Side-chain swaps in a minibinder against a phosphatidylglycerol/phosphatidylinositol transfer protein

The target was the phosphatidylglycerol/phosphatidylinositol transfer protein from Pichiaceae.

Target sequence: MPFGLLTEILFCLTSASAFSVKQFMKDGQTQILNEPIPGESPLELCDSLQPQILTLDSLKMDPVPPERGENLTIIASGTLSAPVEEGAYVDVDVDYGLIKLIHATYDLCEELPNVDMKCPIKKGHYELNKKVEIPSQVPPGQYKVVARAYTKDDELITCLTGEVVFPPYGWSMLESLKNSVSLLMY

Starting binder: SKSLSAEELFAQAYARLKEEYLERQRRKAQGEKLSEEEEEIDRQIETFMKYYAFFAEEMKKKKKKKKKN

Modelled complex:
């Protein structure tokens, strides 16, 4: 089972790469402002003032919020204004509270088969319906994720950001944690 | 290509955070006063490491149980 819940969520989000940045163009031209995405999801568009190849029509996740140990269904649709070819990549940043937990770069085309897509992706309209499994062992806490997908020529495809809060483990697991802390105190 | 798996990224994150935490603990033991931000980061690292250690321990138990079968 792949560990890396937030990476899996992010990977699926970047692989649902059908969307566009619609930015409030009136504030400073280069103002970074997150925008909501049509549909029900914990995600927003980031870097909205920059041109983005993907225009996202909708993004729905079920359940919202995502739950550890459960399947997460992702339904997305959108339009690419340019092709996406080999060499495309995704920069992923994950924060755990104040901690910069992960910074990784993925080859987008190598990851597309996980969502039943493959490079090259021609410009045009696309729909994605995919189910991913969230590992049950992901540590509790607040995770903030930012994913930026780029073409081989460093042109922005999409910027997605979101927060996921995983609650404490269930009572029996919380009790085990308390007992472990007590032992460390002695 | 050369992308690390999610599991490898988490393992690398754990190892890096542990090293950072232990280095700051050594600095404190030598008399250095950490900033409020550093103290809060270290509290969060402690929490993360305890959860991760619990996960790693459970994976060890699964491997041990599999071997006995």
């Amino acid at each position: 089972m792949p560990f890396g819940l937030l990476t899996e969520i992010l990977f699926c989000l970047t692989s649902a790469s059908a969307f566009s940045v619609k930015q409030f163009m009136k504030d400073g031209q280069t103002q970074i402002l997150n925008e909501p995405i049509p549909g029900e999801s914990p995600l927003e568009l980031c870097d909205s003032l920059q041109p983005q190849i993907l225009t996202l029509d909708s993004l729905k996740m079920d359940p919202v919020p995502p739950e550890r140990g459960e399947n997460l269904t992702i339904i997305a649709s959108g339009t690419l204004s340019a092709p996406v070819e080999e060499g495309a990549y995704v920069d992923v940043d994950v924060d755990y509270g104040l901690i910069k937990l992960i910074h990784a770069t993925y080859d987008l085309c190598e990851e597309l088969p996980n969502v039943d897509m493959k490079c090259p992706i021609k410009k045009g309209h696309y729909e994605l319906n995919k189910k991913v499994e969230i590992p049950s062992q992901v540590p509790p806490g607040q995770y903030k994720v930012v994913a930026r997908a780029y073409t081989k020529d460093d042109e922005l495809i999409t910027c997605l950001t979101g927060e996921v809060v995983f609650p404490p483990y269930g009572w029996s697991m919380l009790e085990s944690l308390k007992n472990s802390v007590s032992l460390l105190m002695y | 290509s050369k992308s690390l798996s999610a599991e490898e990224l988490f393992a690398q994150a754990y190892a890096r955070l542990k090293e950072e935490y232990l280095e700051r603990q050594r600095r404190k033991a030598q008399g250095e006063k950490l900033s409020e931000e550093e103290e809060e980061i270290d509290r969060q690292i402690e929490t993360f490491m305890k959860y991760y250690a619990f996960f790693a321990e459970e994976m060890k138990k699964k491997k041990k149980k599999k071997k006995k079968n």

All structures and binding outcomes here were predicted by computation, and none was measured in an assay.

Mutant 1. S3N was predicted to make binding stronger than in the starting design, the first reference. In the binder's N-terminal loop, serine had rested against target Y106. Asparagine kept that contact, added one with target D107, and formed hydrogen bonds to the backbone of D107 and to target E111. Its amide reaches farther than a serine hydroxyl and can both donate and accept hydrogen bonds, which probably suited this acidic patch. The S3N design became the reference.

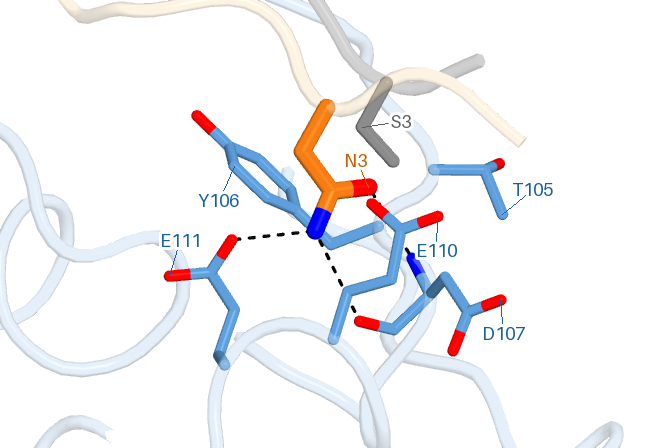
S3N with target T105, Y106, D107, E110 and E111, showing the old side chain in gray, the new one in orange and the target's residues in blue. Only one of the repeated predictions is pictured each time, with dashes for its possible hydrogen bonds; only those that persist from model to model count as bonds in the text.

Mutant 2. For the L9F variant, the modelled interface bound far worse than that of the reference. Leucine, on the binder's first helix, had nestled against target I102, A104 and Y106. Phenylalanine kept only I102 of these and met target L5 and I9 instead. The pose shifted, and binder N3 lost its hold on target Y106 and D107. The rigid ring was probably too bulky for the space that leucine filled, and the swap was dropped.

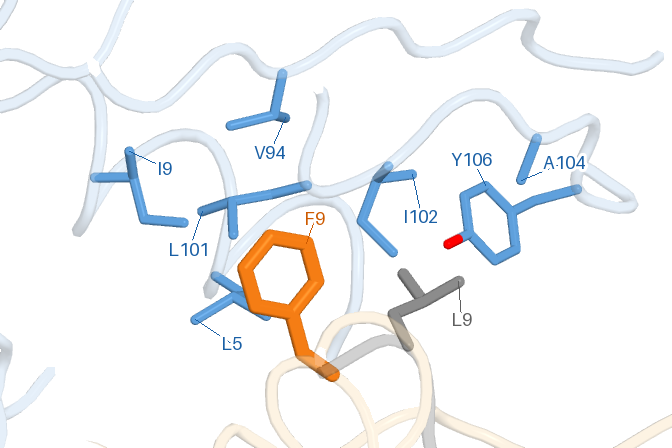
L9F with target L5, I9, V94, L101, I102, A104 and Y106.

Mutant 3. Our model estimated that K62E left binding about the same. Lysine, on the binder's second helix, had formed a salt bridge with target E133, whereas glutamate placed a like charge beside it. That so sharp a reversal mattered so little suggested a minor role for the bridge, perhaps because water screened the charges. The reference kept K62.

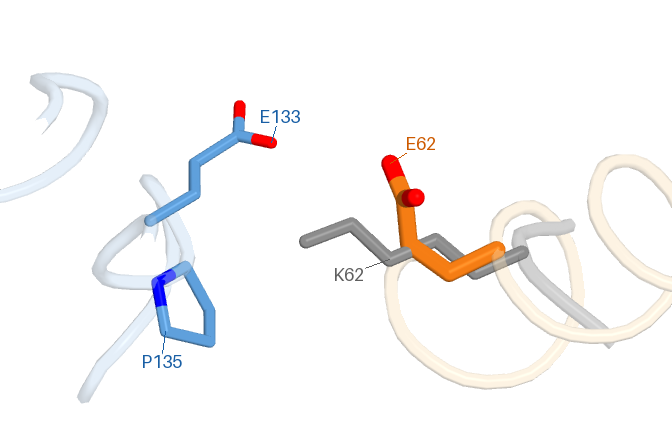
K62E with target E133 and P135.

Mutant 4. Introduced into the binder's second helix, Y51E gave a lower predicted affinity. Tyrosine had lain against target P139 and P140, but glutamate touched only P140. The pose shifted, and although binder F10 and F54 found new contacts with target Y143 and Y169, respectively, binder F55 lost target V138. Aromatic rings stack well on prolines, and a charged, flexible side chain was probably a poor substitute. Y51 stayed.

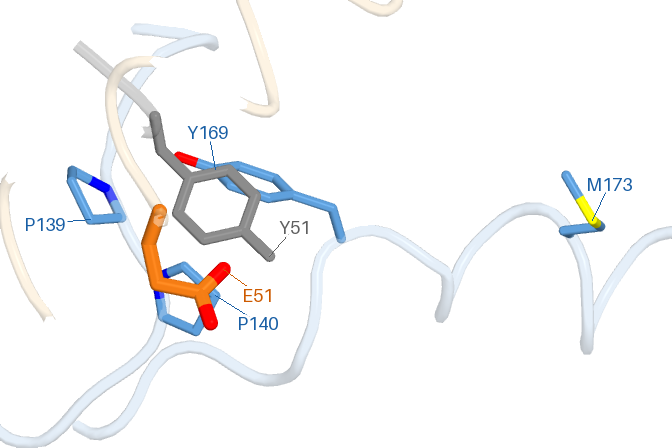
Y51E with target P139, P140, Y169 and M173.

Mutant 5. Modelling suggested that, upon E58P, the binder lost affinity for the target. From the second helix, glutamate had lain along the target loop at P135, S136 and Q137, hydrogen-bonding to the backbone of the last two and making a further hydrogen bond to S136. Proline made no lasting contact. Binder N3 also slipped from target D107, and binder F55 from target V138. Losing the hydrogen bonds was the likely cost, possibly compounded by proline's tendency to disturb helices. The swap was discarded.

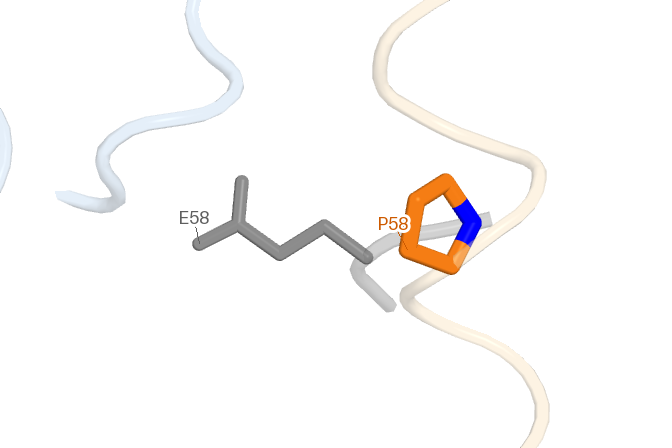
E58P, with the old binder laid onto the new pose and no target residue near enough to be drawn.

Mutant 6. E58R made predicted binding weaker than in the reference. Arginine still touched target Q137 but reproduced none of glutamate's hydrogen bonds, and binder F55 lost target V138. Arginine is well suited to a helix, so the problem seemed to lie in its chemistry: it donates hydrogen bonds, whereas this target loop appeared to want an acceptor. The reference was unchanged.

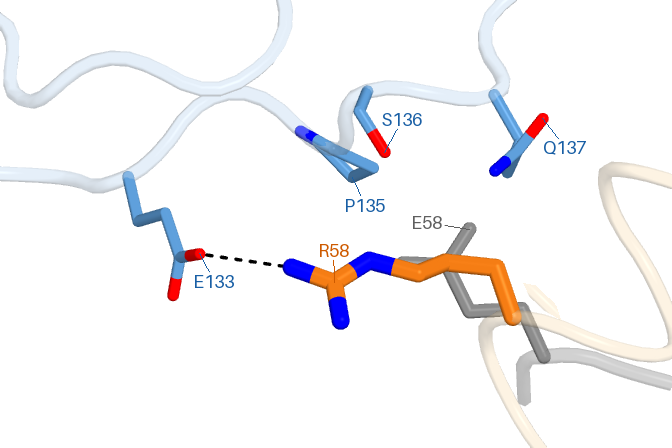
E58R with target E133, P135, S136 and Q137.

Mutant 7. For the E58T variant, the interface was computed to bind worse. Threonine only grazed target Q137. The backbone hydrogen bond between binder L4 and target Y106 disappeared, as did the contact between binder F55 and target V138. A hydroxyl can accept hydrogen bonds, but this one probably sat too close to the helix to reach the partners that glutamate had used. The swap was not kept.

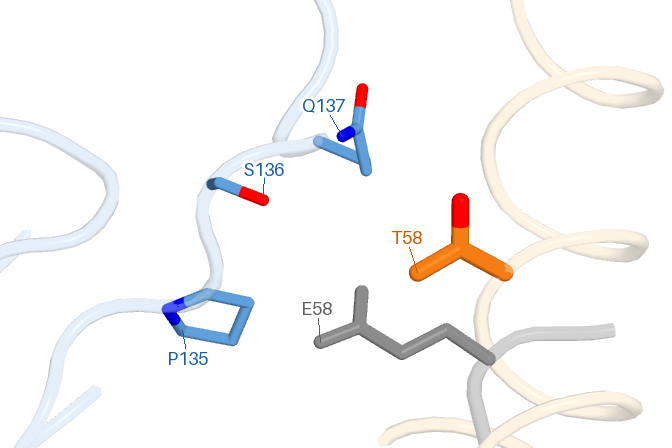
E58T with target P135, S136 and Q137.

Mutant 8. Our model estimated that E58K diminished binding. Lysine found no stable partner in place of glutamate's contacts with target P135, S136 and Q137. Binder N3 lost target D107, and binder F55 lost target V138. Lysine had the length that threonine lacked, but its charged amine cannot accept hydrogen bonds, which suggested that reach and chemistry were both needed. E58 remained.

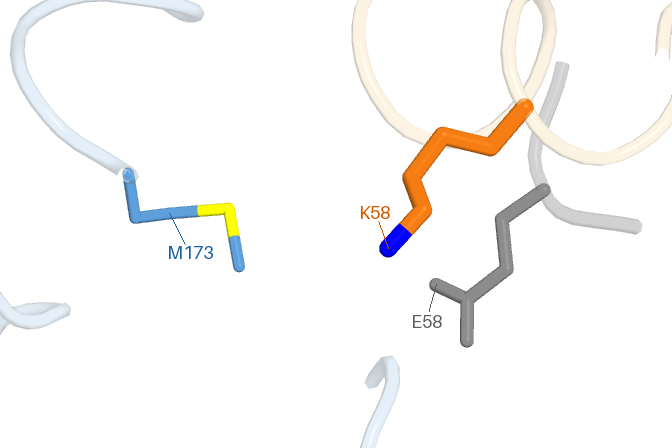
E58K, with the old binder laid onto the new pose and target M173 drawn.

Mutant 9. Introduced into the binder's first helix, A13D gave a severely compromised predicted affinity. Aspartate touched target L101, just as alanine had, but binder L4 lost its backbone hydrogen bond to target Y106 and binder L9 lost contact with the same residue. A larger side chain in a tight, nonpolar spot may have unseated the helix, and shielding a charge from water would have added to the cost. The swap was dropped.

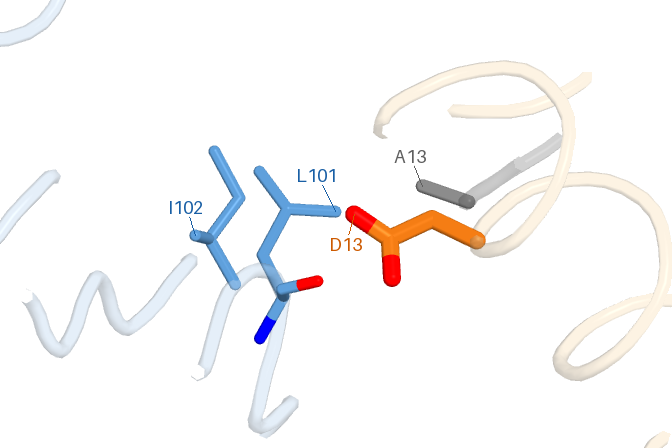
A13D with target L101 and I102.

Mutant 10. Modelling suggested that, upon L17W, the binder lost much of its affinity. Leucine, on the first helix, had contacted target I99. Tryptophan spread over target I99, K100 and L101 and hydrogen-bonded to the backbone of K100, but binder R16 lost its hydrogen bond to the backbone of L101. The large ring may have crowded its neighbor away from the target strand, although the contacts did not fully explain so steep a decline. L17 stayed.

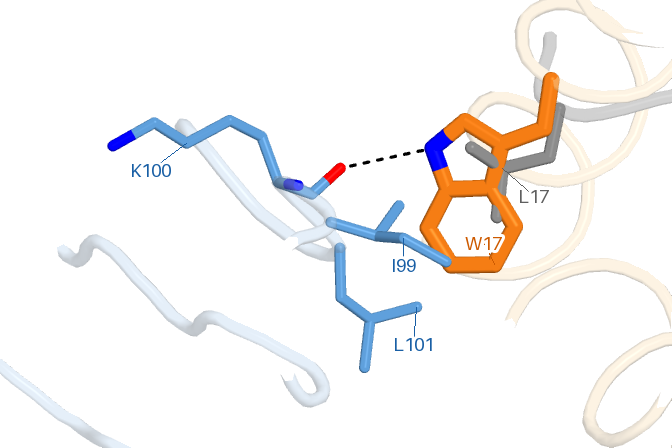
L17W with target I99, K100 and L101.

Mutant 11. A13W made predicted binding much weaker. Where alanine had touched only target L101, tryptophan also reached I102, and the pose shifted. Binder A6, F54 and F55 picked up new contacts, while binder N3 came away from target Y106 and D107. Since a nonpolar replacement fared badly as well as a charged one, lack of room seemed the common problem at position 13. The reference stood.

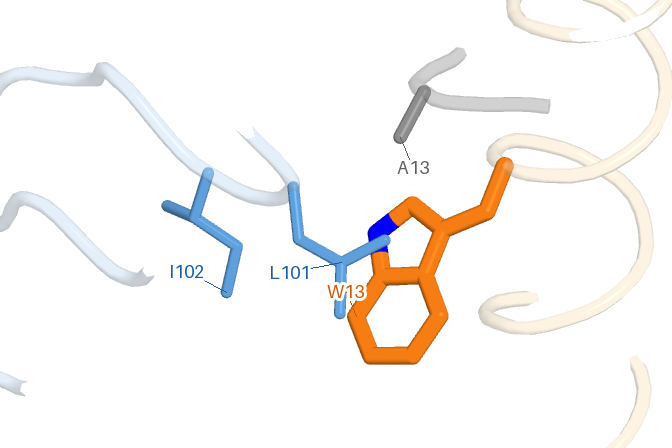
A13W with target L101 and I102.

Mutant 12. For the A13T variant, the modelled interface bound worse. Threonine kept alanine's contact with target L101 and added a hydrogen bond to its backbone, but the backbone hydrogen bond from binder L4 to target Y106 was lost. The penalty was milder than with aspartate or tryptophan, consistent with a snug site where even a modest, branched addition was unwelcome. A13 was retained.

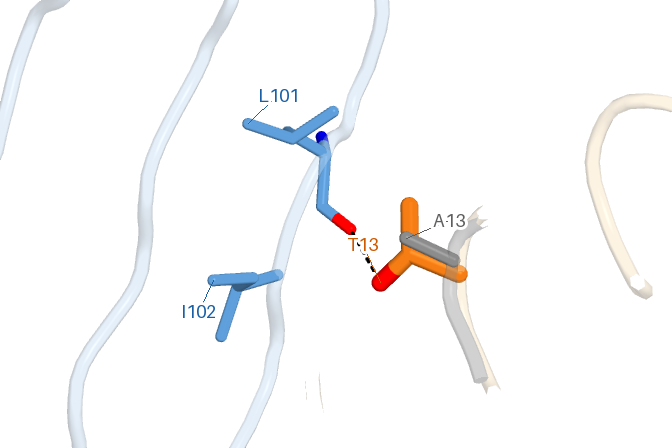
A13T with target L101 and I102.

Mutant 13. Our model estimated that F10Y did not appreciably change binding. Phenylalanine, on the binder's first helix, had contacted target F11, L101 and I102. Tyrosine kept the last two, and binder L4 lost its backbone hydrogen bond to target Y106. The shared ring probably supplied the packing that mattered, and the result showed that losing the L4 bond need not be costly in itself. The reference kept F10.

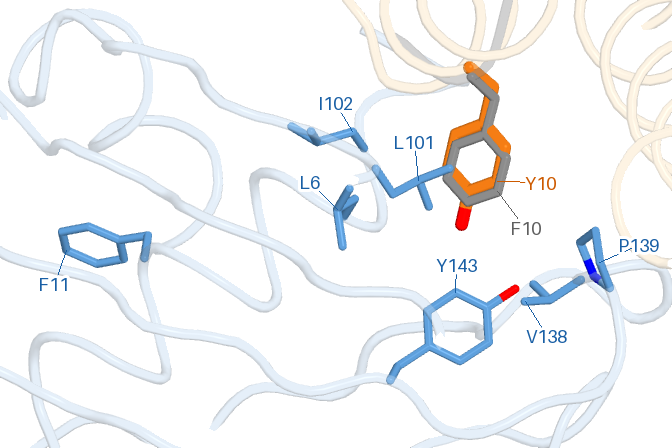
F10Y with target L6, F11, L101, I102, V138, P139 and Y143.

Mutant 14. Introduced into the binder's second helix, F48V gave a reduced predicted affinity. Phenylalanine had bridged target Y96, L101 and P139, linking the strands to the proline-rich loop. Valine reached only Y96, while binder F10 lost target I102 and binder F55 lost target V138. The smaller side chain probably left a hollow in the hydrophobic center of the interface and loosened the packing around it. The swap was discarded.

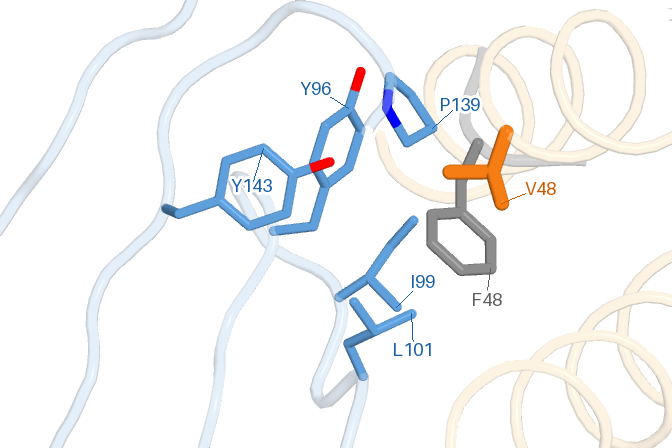
F48V with target Y96, I99, L101, P139 and Y143.

Mutant 15. Modelling suggested that, upon F54A, the binder gained affinity for the target. Both phenylalanine and alanine touched target Q137 from the second helix, and the only change elsewhere was that binder Q44 lost target I99, so the contacts did not explain the gain. A large hydrophobic ring may have been unnecessary beside a polar glutamine, and alanine favors helices. The S3N/F54A design became the reference.

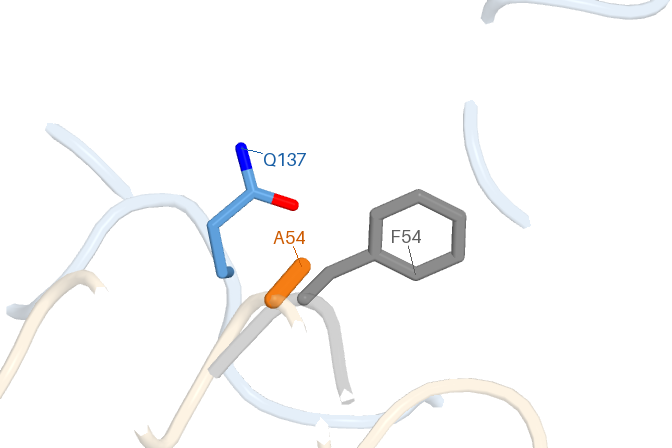
F54A with target Q137.

Mutant 16. E58I made predicted binding far weaker than in the new reference. Isoleucine gave up all of glutamate's contacts with target P135, S136 and Q137 and touched target L177 instead. Binder F55 lost target P135, binder K62 lost its salt bridge with target E133, and binder Q44 traded target G97 for I99. With no polar group to offer the loop, isoleucine probably left this end of the helix unanchored. The swap was dropped.

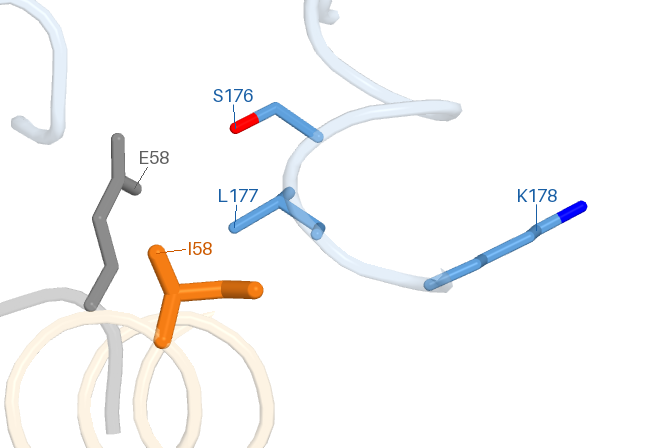
E58I, with the old binder laid onto the new pose and target S176, L177 and K178 drawn.

The best design overall was S3N/F54A. It was predicted to bind far better than the starting design, and its interface was modelled with confidence.

Final binder: SKNLSAEELFAQAYARLKEEYLERQRRKAQGEKLSEEEEEIDRQIETFMKYYAAFAEEMKKKKKKKKKN

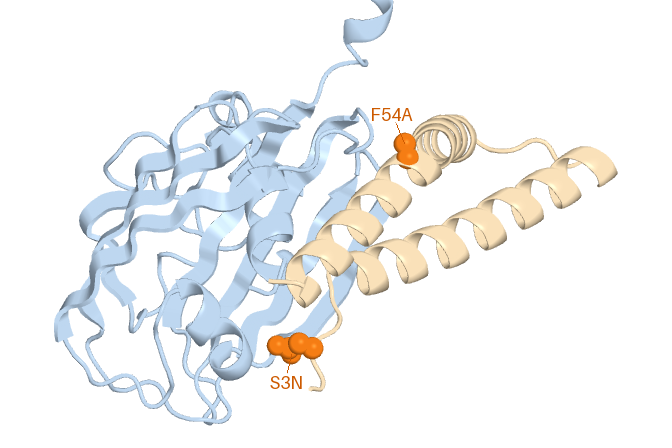
The whole final complex, with the target in pale blue, the binder in pale orange and the side chains that differ from the start as orange spheres.

For this target, the predictions favored a closely fitted hydrophobic center with a polar anchor on each side. Along the target's strands from I99 to Y106, they preferred leucine at binder positions 9 and 17, alanine at 13, and phenylalanine or tyrosine at 10. On the second helix, they favored aromatic rings at 48, spanning target Y96, L101 and P139, and at 51, against target P139 and P140, with a small alanine at 54. Binder R16, E40, I41, Q44, I45 and F55 also lined the interface, but their preferences went untested.

The favored anchors were asparagine at binder position 3, hydrogen-bonded to target D107 and E111, and glutamate at 58, hydrogen-bonded to the target loop at S136 and Q137. No replacement tried at 58 matched glutamate, whereas the charge at 62 made little difference. The predictions argued against adding bulk at 9, 13 or 17, placing an acidic residue at 13 or 51, and shrinking 48, and they gave no reward for extra contacts that came at the expense of the existing fit.